# Nanobody variants against peptidyl-prolyl cis-trans isomerase C

The target is peptidyl-prolyl cis-trans isomerase C from Planctomycetota.

Target sequence: MLRIQARHIQVSTPELANEVMTQWQQGASFDQLAQTYSECPTARQGGSLGEFGPGHMAPELEPVFIEGDIGSVYGPVATAHGYHLVEVTGRKDYP

Starting nanobody, numbered sequentially along the chain: QVQLQESGGGLVQPGGSLRLSCAASGFISKIGFGSWVRQAPGEGREWVSYIASKVGLIYYADSVKGRFTIARDNVKNTLYLLMDSLKSDDTAVYYCARFGLRPVGGRSNYVEIVWGQGTQVTVSS

All structures and binding effects here are computed, not measured.

## 1. Phe99→Ala

Phe99, in the binder's CDR3, rests against Pro63 in a target helix. Variant Phe99→Ala shows a predicted loss in affinity against the starting design, which remains the template. Alanine still reaches Pro63 but probably covers less of it, and binder Lys54 loses its salt bridge to target Asp69.

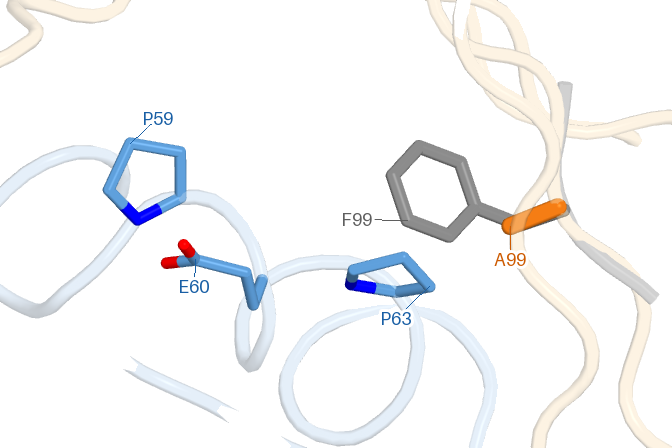
Phe99→Ala, with the old side chain gray, the new one orange, and target Pro59, Glu60 and Pro63 blue. The close-ups each come from a single predicted structure, whose polar contacts are dashed; some don't hold up in repeat predictions, and the text doesn't count them.

## 2. Lys54→Asn

Lys54 in CDR2 pairs with target Asp69 and hydrogen-bonds to Glu67 through both backbone and side chain. As a result of Lys54→Asn, predicted affinity is lost. Asparagine keeps the packing and its own backbone's bond to Glu67, but seems too short for the other bond and has no charge for Asp69.

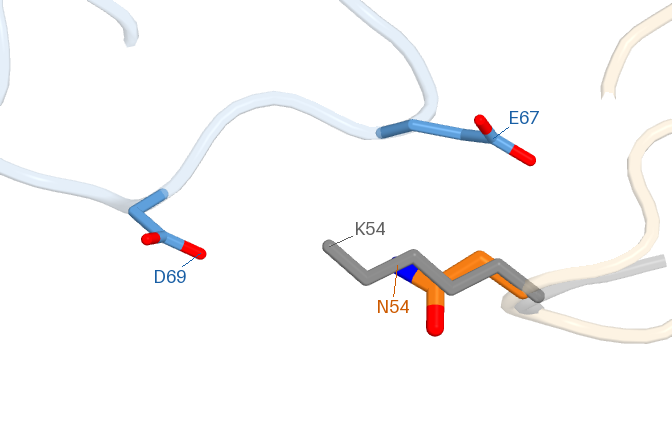
Lys54→Asn beside target Glu67 and Asp69.

## 3. Phe99→Pro

This step replaces the binder's ring on target Pro63 with proline. Swapping in Phe99→Pro is expected to leave a far weaker binder. No reliable bound arrangement emerges, possibly because proline distorts the base of CDR3.

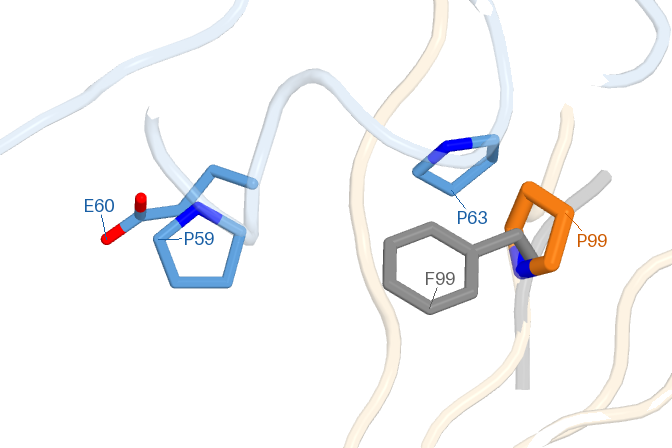
Phe99→Pro near target Pro59, Glu60 and Pro63.

## 4. Gly100→Phe

Gly100 in CDR3 has no consistent contact with the target. Variant Gly100→Phe shows a computed gain in affinity and becomes the template. Phenylalanine makes no lasting contact either, so it may act by steadying the loop. Among the shifts elsewhere, binder Ser53 gains a hydrogen bond to target Glu67, while Lys54 loses its salt bridge.

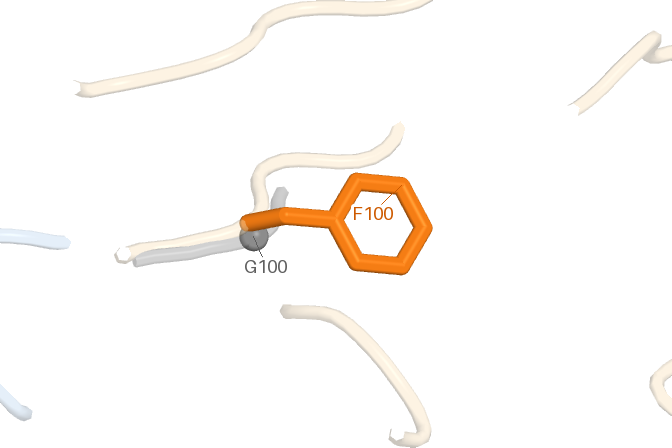
Gly100→Phe, with no target residue close enough to draw.

## 5. Ala52→Arg

Ala52 in CDR2 lies against target Glu67. As a result of Ala52→Arg, much predicted affinity is lost. Arginine meets target Ile66 instead, while binder Leu57 loses Ile66 and CDR3 loses contacts with target Glu60 and Val64. The long side chain probably crowds its neighbours.

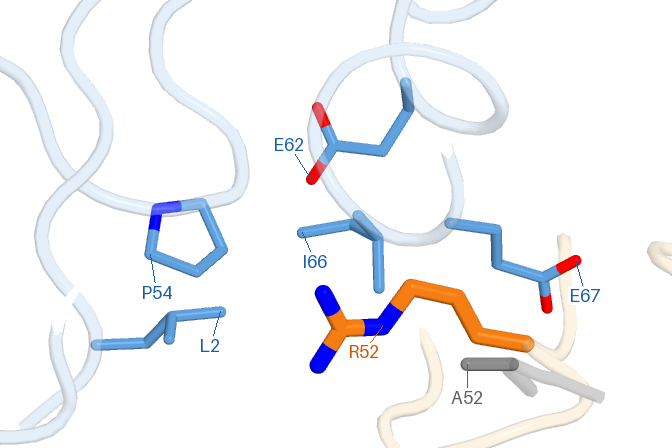
Ala52→Arg among target Pro54, Glu62, Ile66 and Glu67.

## 6. Arg107→Tyr

Arg107 in CDR3 leans on target Trp24 and hydrogen-bonds to both Trp24 and Val73. Swapping in Arg107→Tyr is predicted to weaken binding. In this model tyrosine touches only target Gln25, and the missing hydrogen bonds are the likely cost.

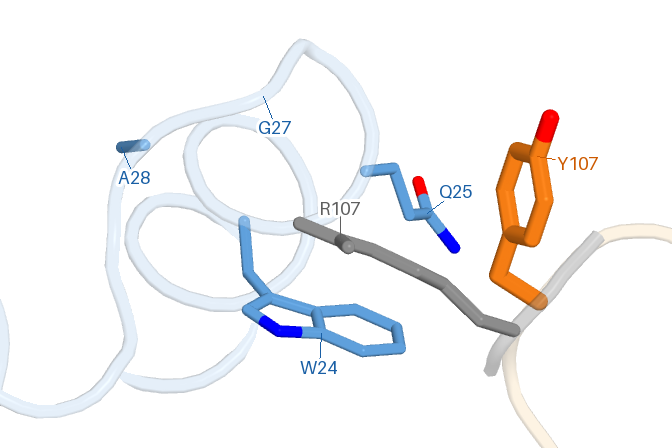
Arg107→Tyr near target Trp24 and Gln25.

## 7. Val111→His

Val111 in CDR3 sits against target Tyr74 and Val77. Variant Val111→His shows a large loss in modelled affinity. Histidine trades Tyr74 for target Val64, and binder Ser53 and Arg107 each lose a hydrogen bond. A bigger, polar ring appears to suit this hydrophobic patch poorly.

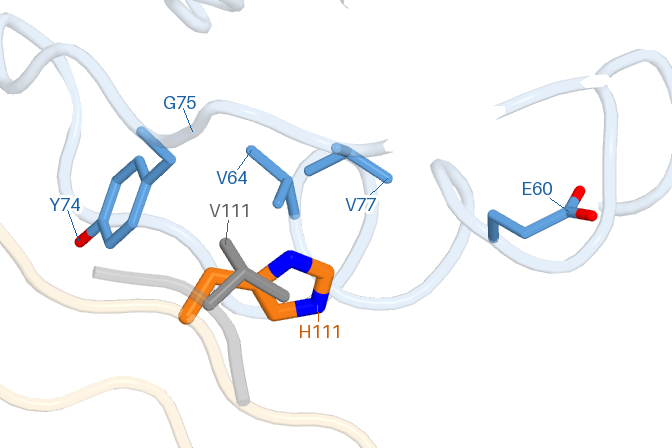
Val111→His among target Val64, Tyr74 and Val77.

## 8. Tyr110→Asn

Tyr110 in CDR3 only grazes target Gly75. As a result of Tyr110→Asn, predicted affinity is neither gained nor lost, and the template keeps tyrosine. Asparagine is just as peripheral, suggesting that this side chain contributes little.

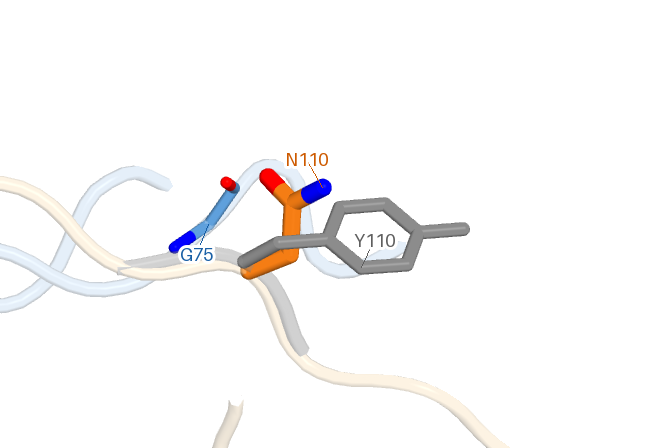
Tyr110→Asn beside target Gly75.

## 9. Val111→Gln

Glutamine replaces the binder's valine on target Tyr74 and Val77. Swapping in Val111→Gln is expected to leave a weaker binder. Glutamine bonds to the backbone of target Glu60 and touches Pro63 and Val77, but leaves Tyr74. The new bond apparently does not repay placing an amide on a nonpolar surface.

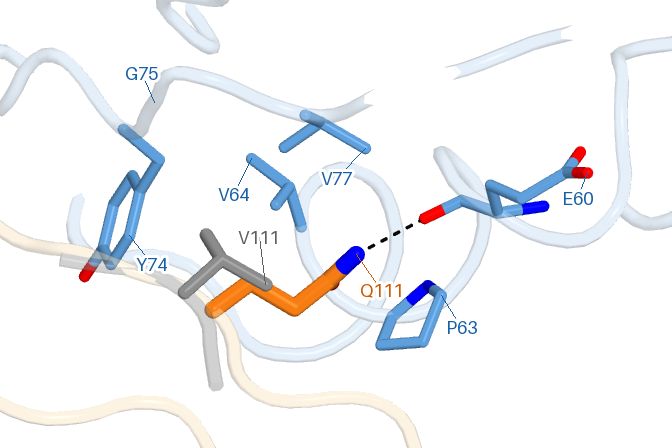
Val111→Gln among target Glu60, Pro63, Tyr74 and Val77.

## 10. Leu101→Ala

Leu101 in CDR3 spans target Pro63, Val64, Glu67 and Tyr74. Variant Leu101→Ala shows essentially no change in computed affinity, and leucine stays. Alanine retains only Tyr74, but binder Phe99, Gly106 and Tyr110 pick up target Val64, Trp24 and Pro76 respectively, which may compensate.

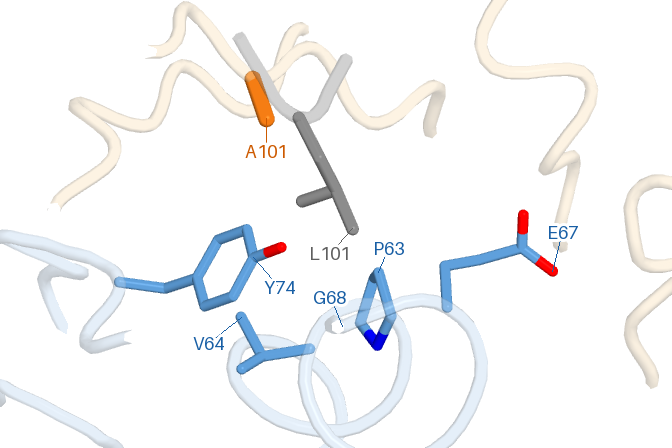
Leu101→Ala among target Pro63, Val64, Glu67 and Tyr74.

## 11. Gly56→Pro

Gly56 in CDR2 makes no persistent target contact. As a result of Gly56→Pro, predicted affinity is gained, and the mutation joins Phe100 in the template. Proline also stays off the interface and may stiffen CDR2 in a useful shape. The only new contact is remote, from binder Asn109 to the backbone of target Val73.

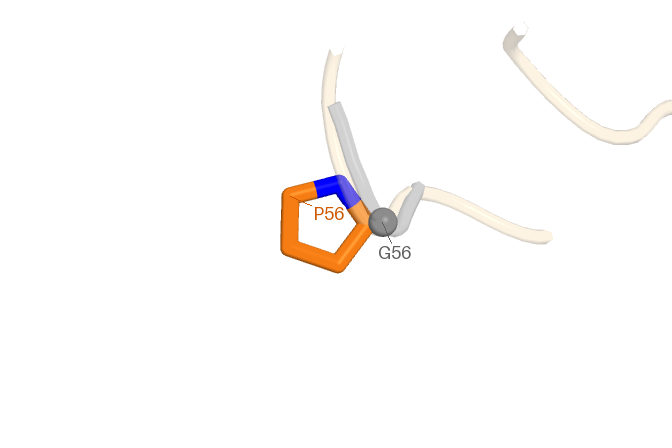
Gly56→Pro, with no target residue near enough to show.

## 12. Leu101→Lys

Binder Leu101 still covers target Pro63, Val64, Glu67 and Tyr74. Swapping in Leu101→Lys is predicted to leave a weaker binder. Lysine keeps only Tyr74 and forms a salt bridge with target Asp69, as does binder Lys54. Since alanine is tolerated, the likely problem is a charge beside nonpolar residues more than lost packing.

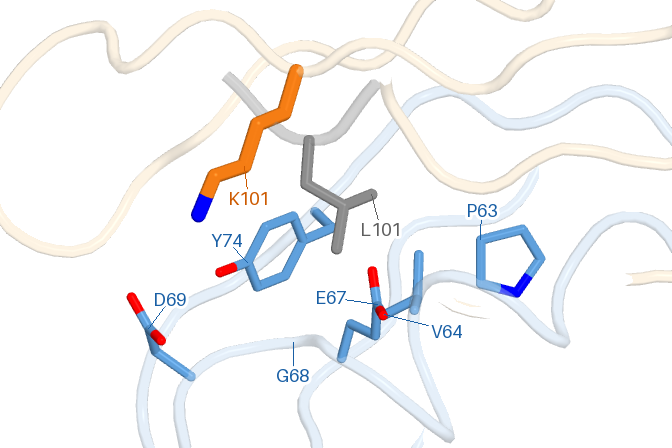
Leu101→Lys near target Val64, Asp69 and Tyr74.

## 13. Phe33→Leu

Phe33 in CDR1 lies across the target's helical Glu62, Pro63, Ile66 and Glu67. Variant Phe33→Leu shows a loss in predicted affinity. Leucine reaches only Pro63 and Glu67, so the breadth of the ring seems to matter.

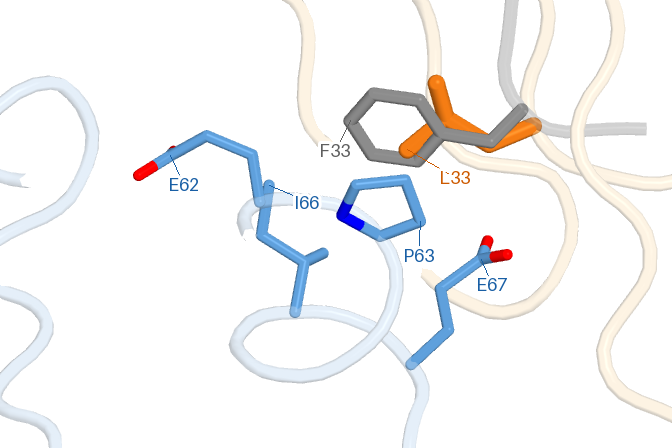
Phe33→Leu against target Glu62, Pro63, Ile66 and Glu67.

## 14. Val111→Gln

This mutation returns on the Pro56 template, where valine still touches target Tyr74 and Val77. As a result of Val111→Gln, computed affinity is again lost. Glutamine once more exchanges Tyr74 for target Pro63 and the Glu60 backbone. Even a new salt bridge from binder Arg45 to Glu60 does not offset the apparent polarity mismatch.

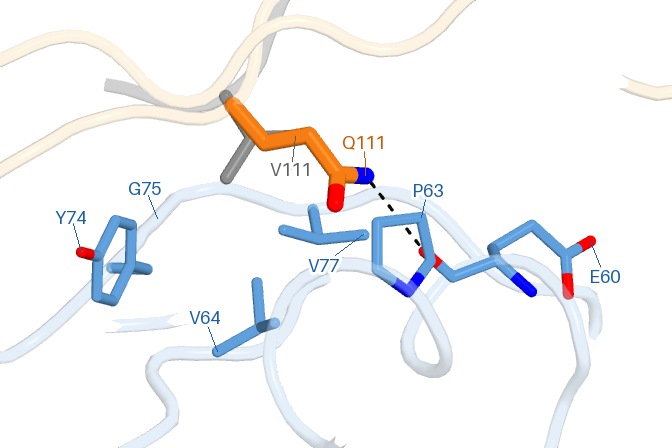
Val111→Gln near target Glu60, Pro63, Tyr74 and Val77.

## 15. Asn109→Gly

Asn109 in CDR3 pairs backbone to backbone with target Val73 and Gly75, while its side chain bonds to Val73 and touches Tyr74. Swapping in Asn109→Gly is expected to give a stronger binder, which becomes the template. The backbone pairing survives, though the side-chain contacts go and binder Val111 leaves Tyr74. Contacts alone do not explain the gain; glycine may allow the pairing with less strain.

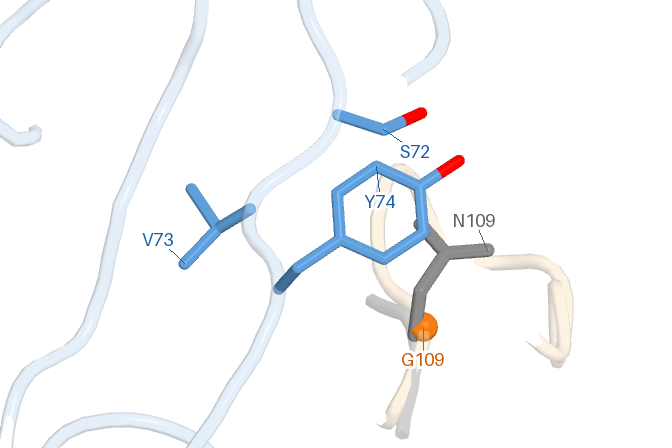
Asn109→Gly beside target Ser72, Val73 and Tyr74.

## 16. Phe33→Met

Methionine replaces the binder's ring over target Glu62, Pro63, Ile66 and Glu67. Variant Phe33→Met shows a modelled loss in affinity. Only Pro63 and Ile66 stay in contact, and binder Tyr50 loses its bond to target Gly55. Like leucine, methionine probably covers too little of the helix.

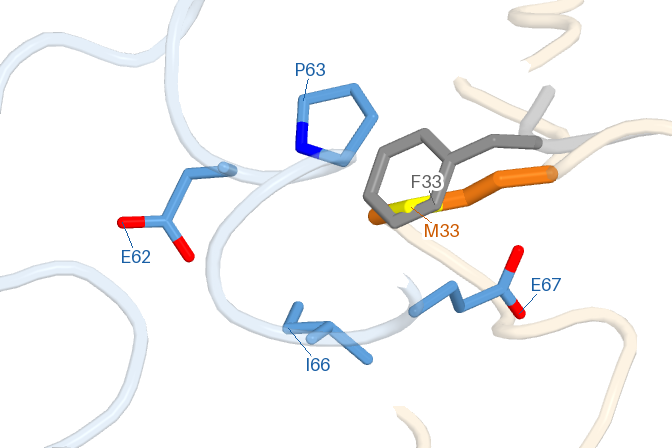
Phe33→Met against target Glu62, Pro63, Ile66 and Glu67.

## 17. Ala52→Leu

In this template, binder Ala52 just brushes target Ile66 and Glu67. As a result of Ala52→Leu, predicted affinity falls sharply. Leucine settles against Ile66 with no changes elsewhere. Crowding is plausible, but the contacts do not account for so large a loss.

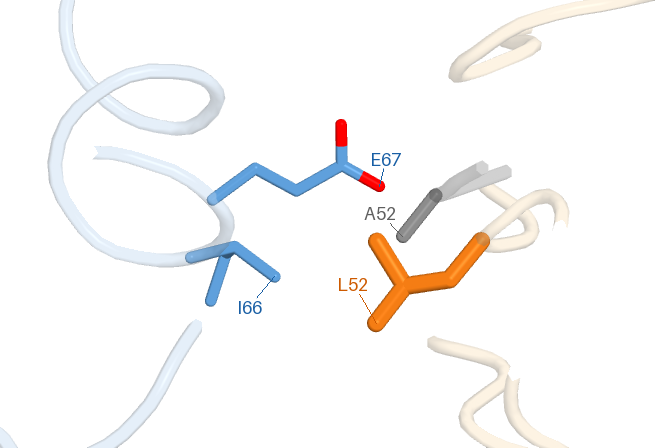
Ala52→Leu beside target Ile66 and Glu67.

## 18. Ala52→Tyr

Tyrosine replaces the same binder alanine at the edge of target Ile66 and Glu67. Swapping in Ala52→Tyr is predicted to weaken binding. The ring touches target Pro54 and Ile66 and bonds to Glu62, while binder Tyr50 loses Ile66 and its bonds to Gly55 and Glu62. The newcomer seems to displace its neighbour and only partly replace it.

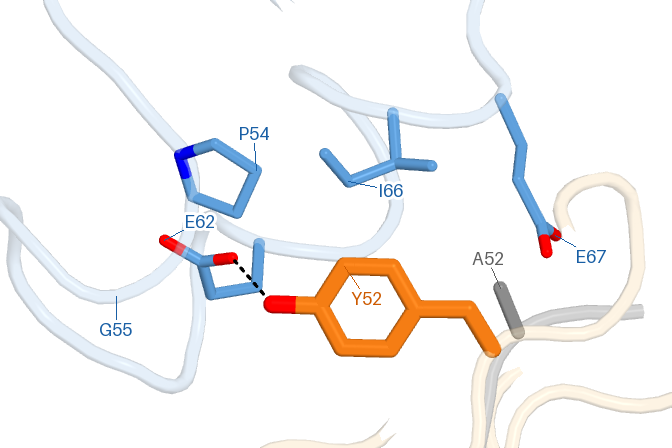
Ala52→Tyr among target Pro54, Gly55, Glu62 and Ile66.

## 19. Arg107→Tyr

Binder Arg107 still holds target Trp24 and Val73, now in a template carrying Pro56 and Gly109. Variant Arg107→Tyr shows about the same predicted affinity, and arginine stays. Unlike in step 6, tyrosine preserves the Trp24 packing and the bonds from its own backbone to Trp24 and Val73, which probably explains the tolerance.

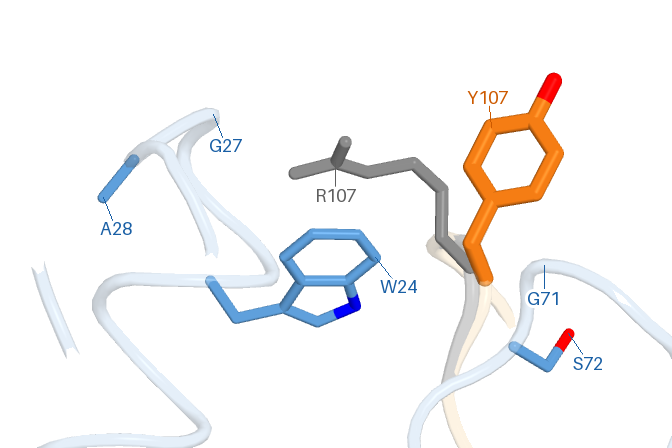
Arg107→Tyr near target Trp24, Gly71 and Ser72.

## Final design

The best variant is Gly56→Pro/Gly100→Phe/Asn109→Gly. It is predicted to bind far better than the start, with a confidently modelled interface.

Final sequence: QVQLQESGGGLVQPGGSLRLSCAASGFISKIGFGSWVRQAPGEGREWVSYIASKVPLIYYADSVKGRFTIARDNVKNTLYLLMDSLKSDDTAVYYCARFFLRPVGGRSGYVEIVWGQGTQVTVSS

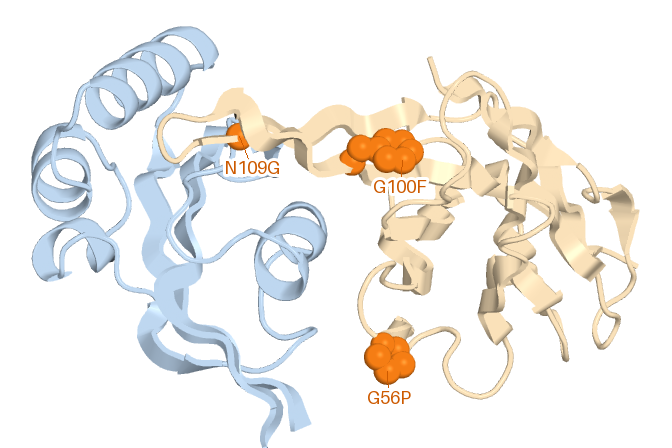
The final complex, with the target pale blue, the binder pale orange and the side chains that differ from the start as orange spheres.

## What the predictions favor

The predictions favor aromatic cover on the target helix around Pro63 and Ile66, supplied by binder Phe33 and Phe99. Binder Trp47 and Tyr50 also meet this helix, though neither is varied. Ser53 and Lys54 hydrogen-bond to target Glu67, with lysine preferred to asparagine at 54.

Further along CDR3, the models favor backbone bonds from binder positions 107 and 109 to target Trp24, Val73 and Gly75, with glycine at 109 and a compact, nonpolar valine at 111 against target Val77. Arginine at 107 is more dependable than tyrosine. Away from direct contact, binder Pro56 and Phe100 are preferred to glycine, perhaps for loop shape.

The changes to avoid in the binder are bulky replacements for Ala52, smaller residues at 33 or 99 (especially proline at 99), polar residues at 111 and lysine at 101. In these models, an added hydrogen bond or salt bridge does not make up for a side chain that fits its surroundings poorly.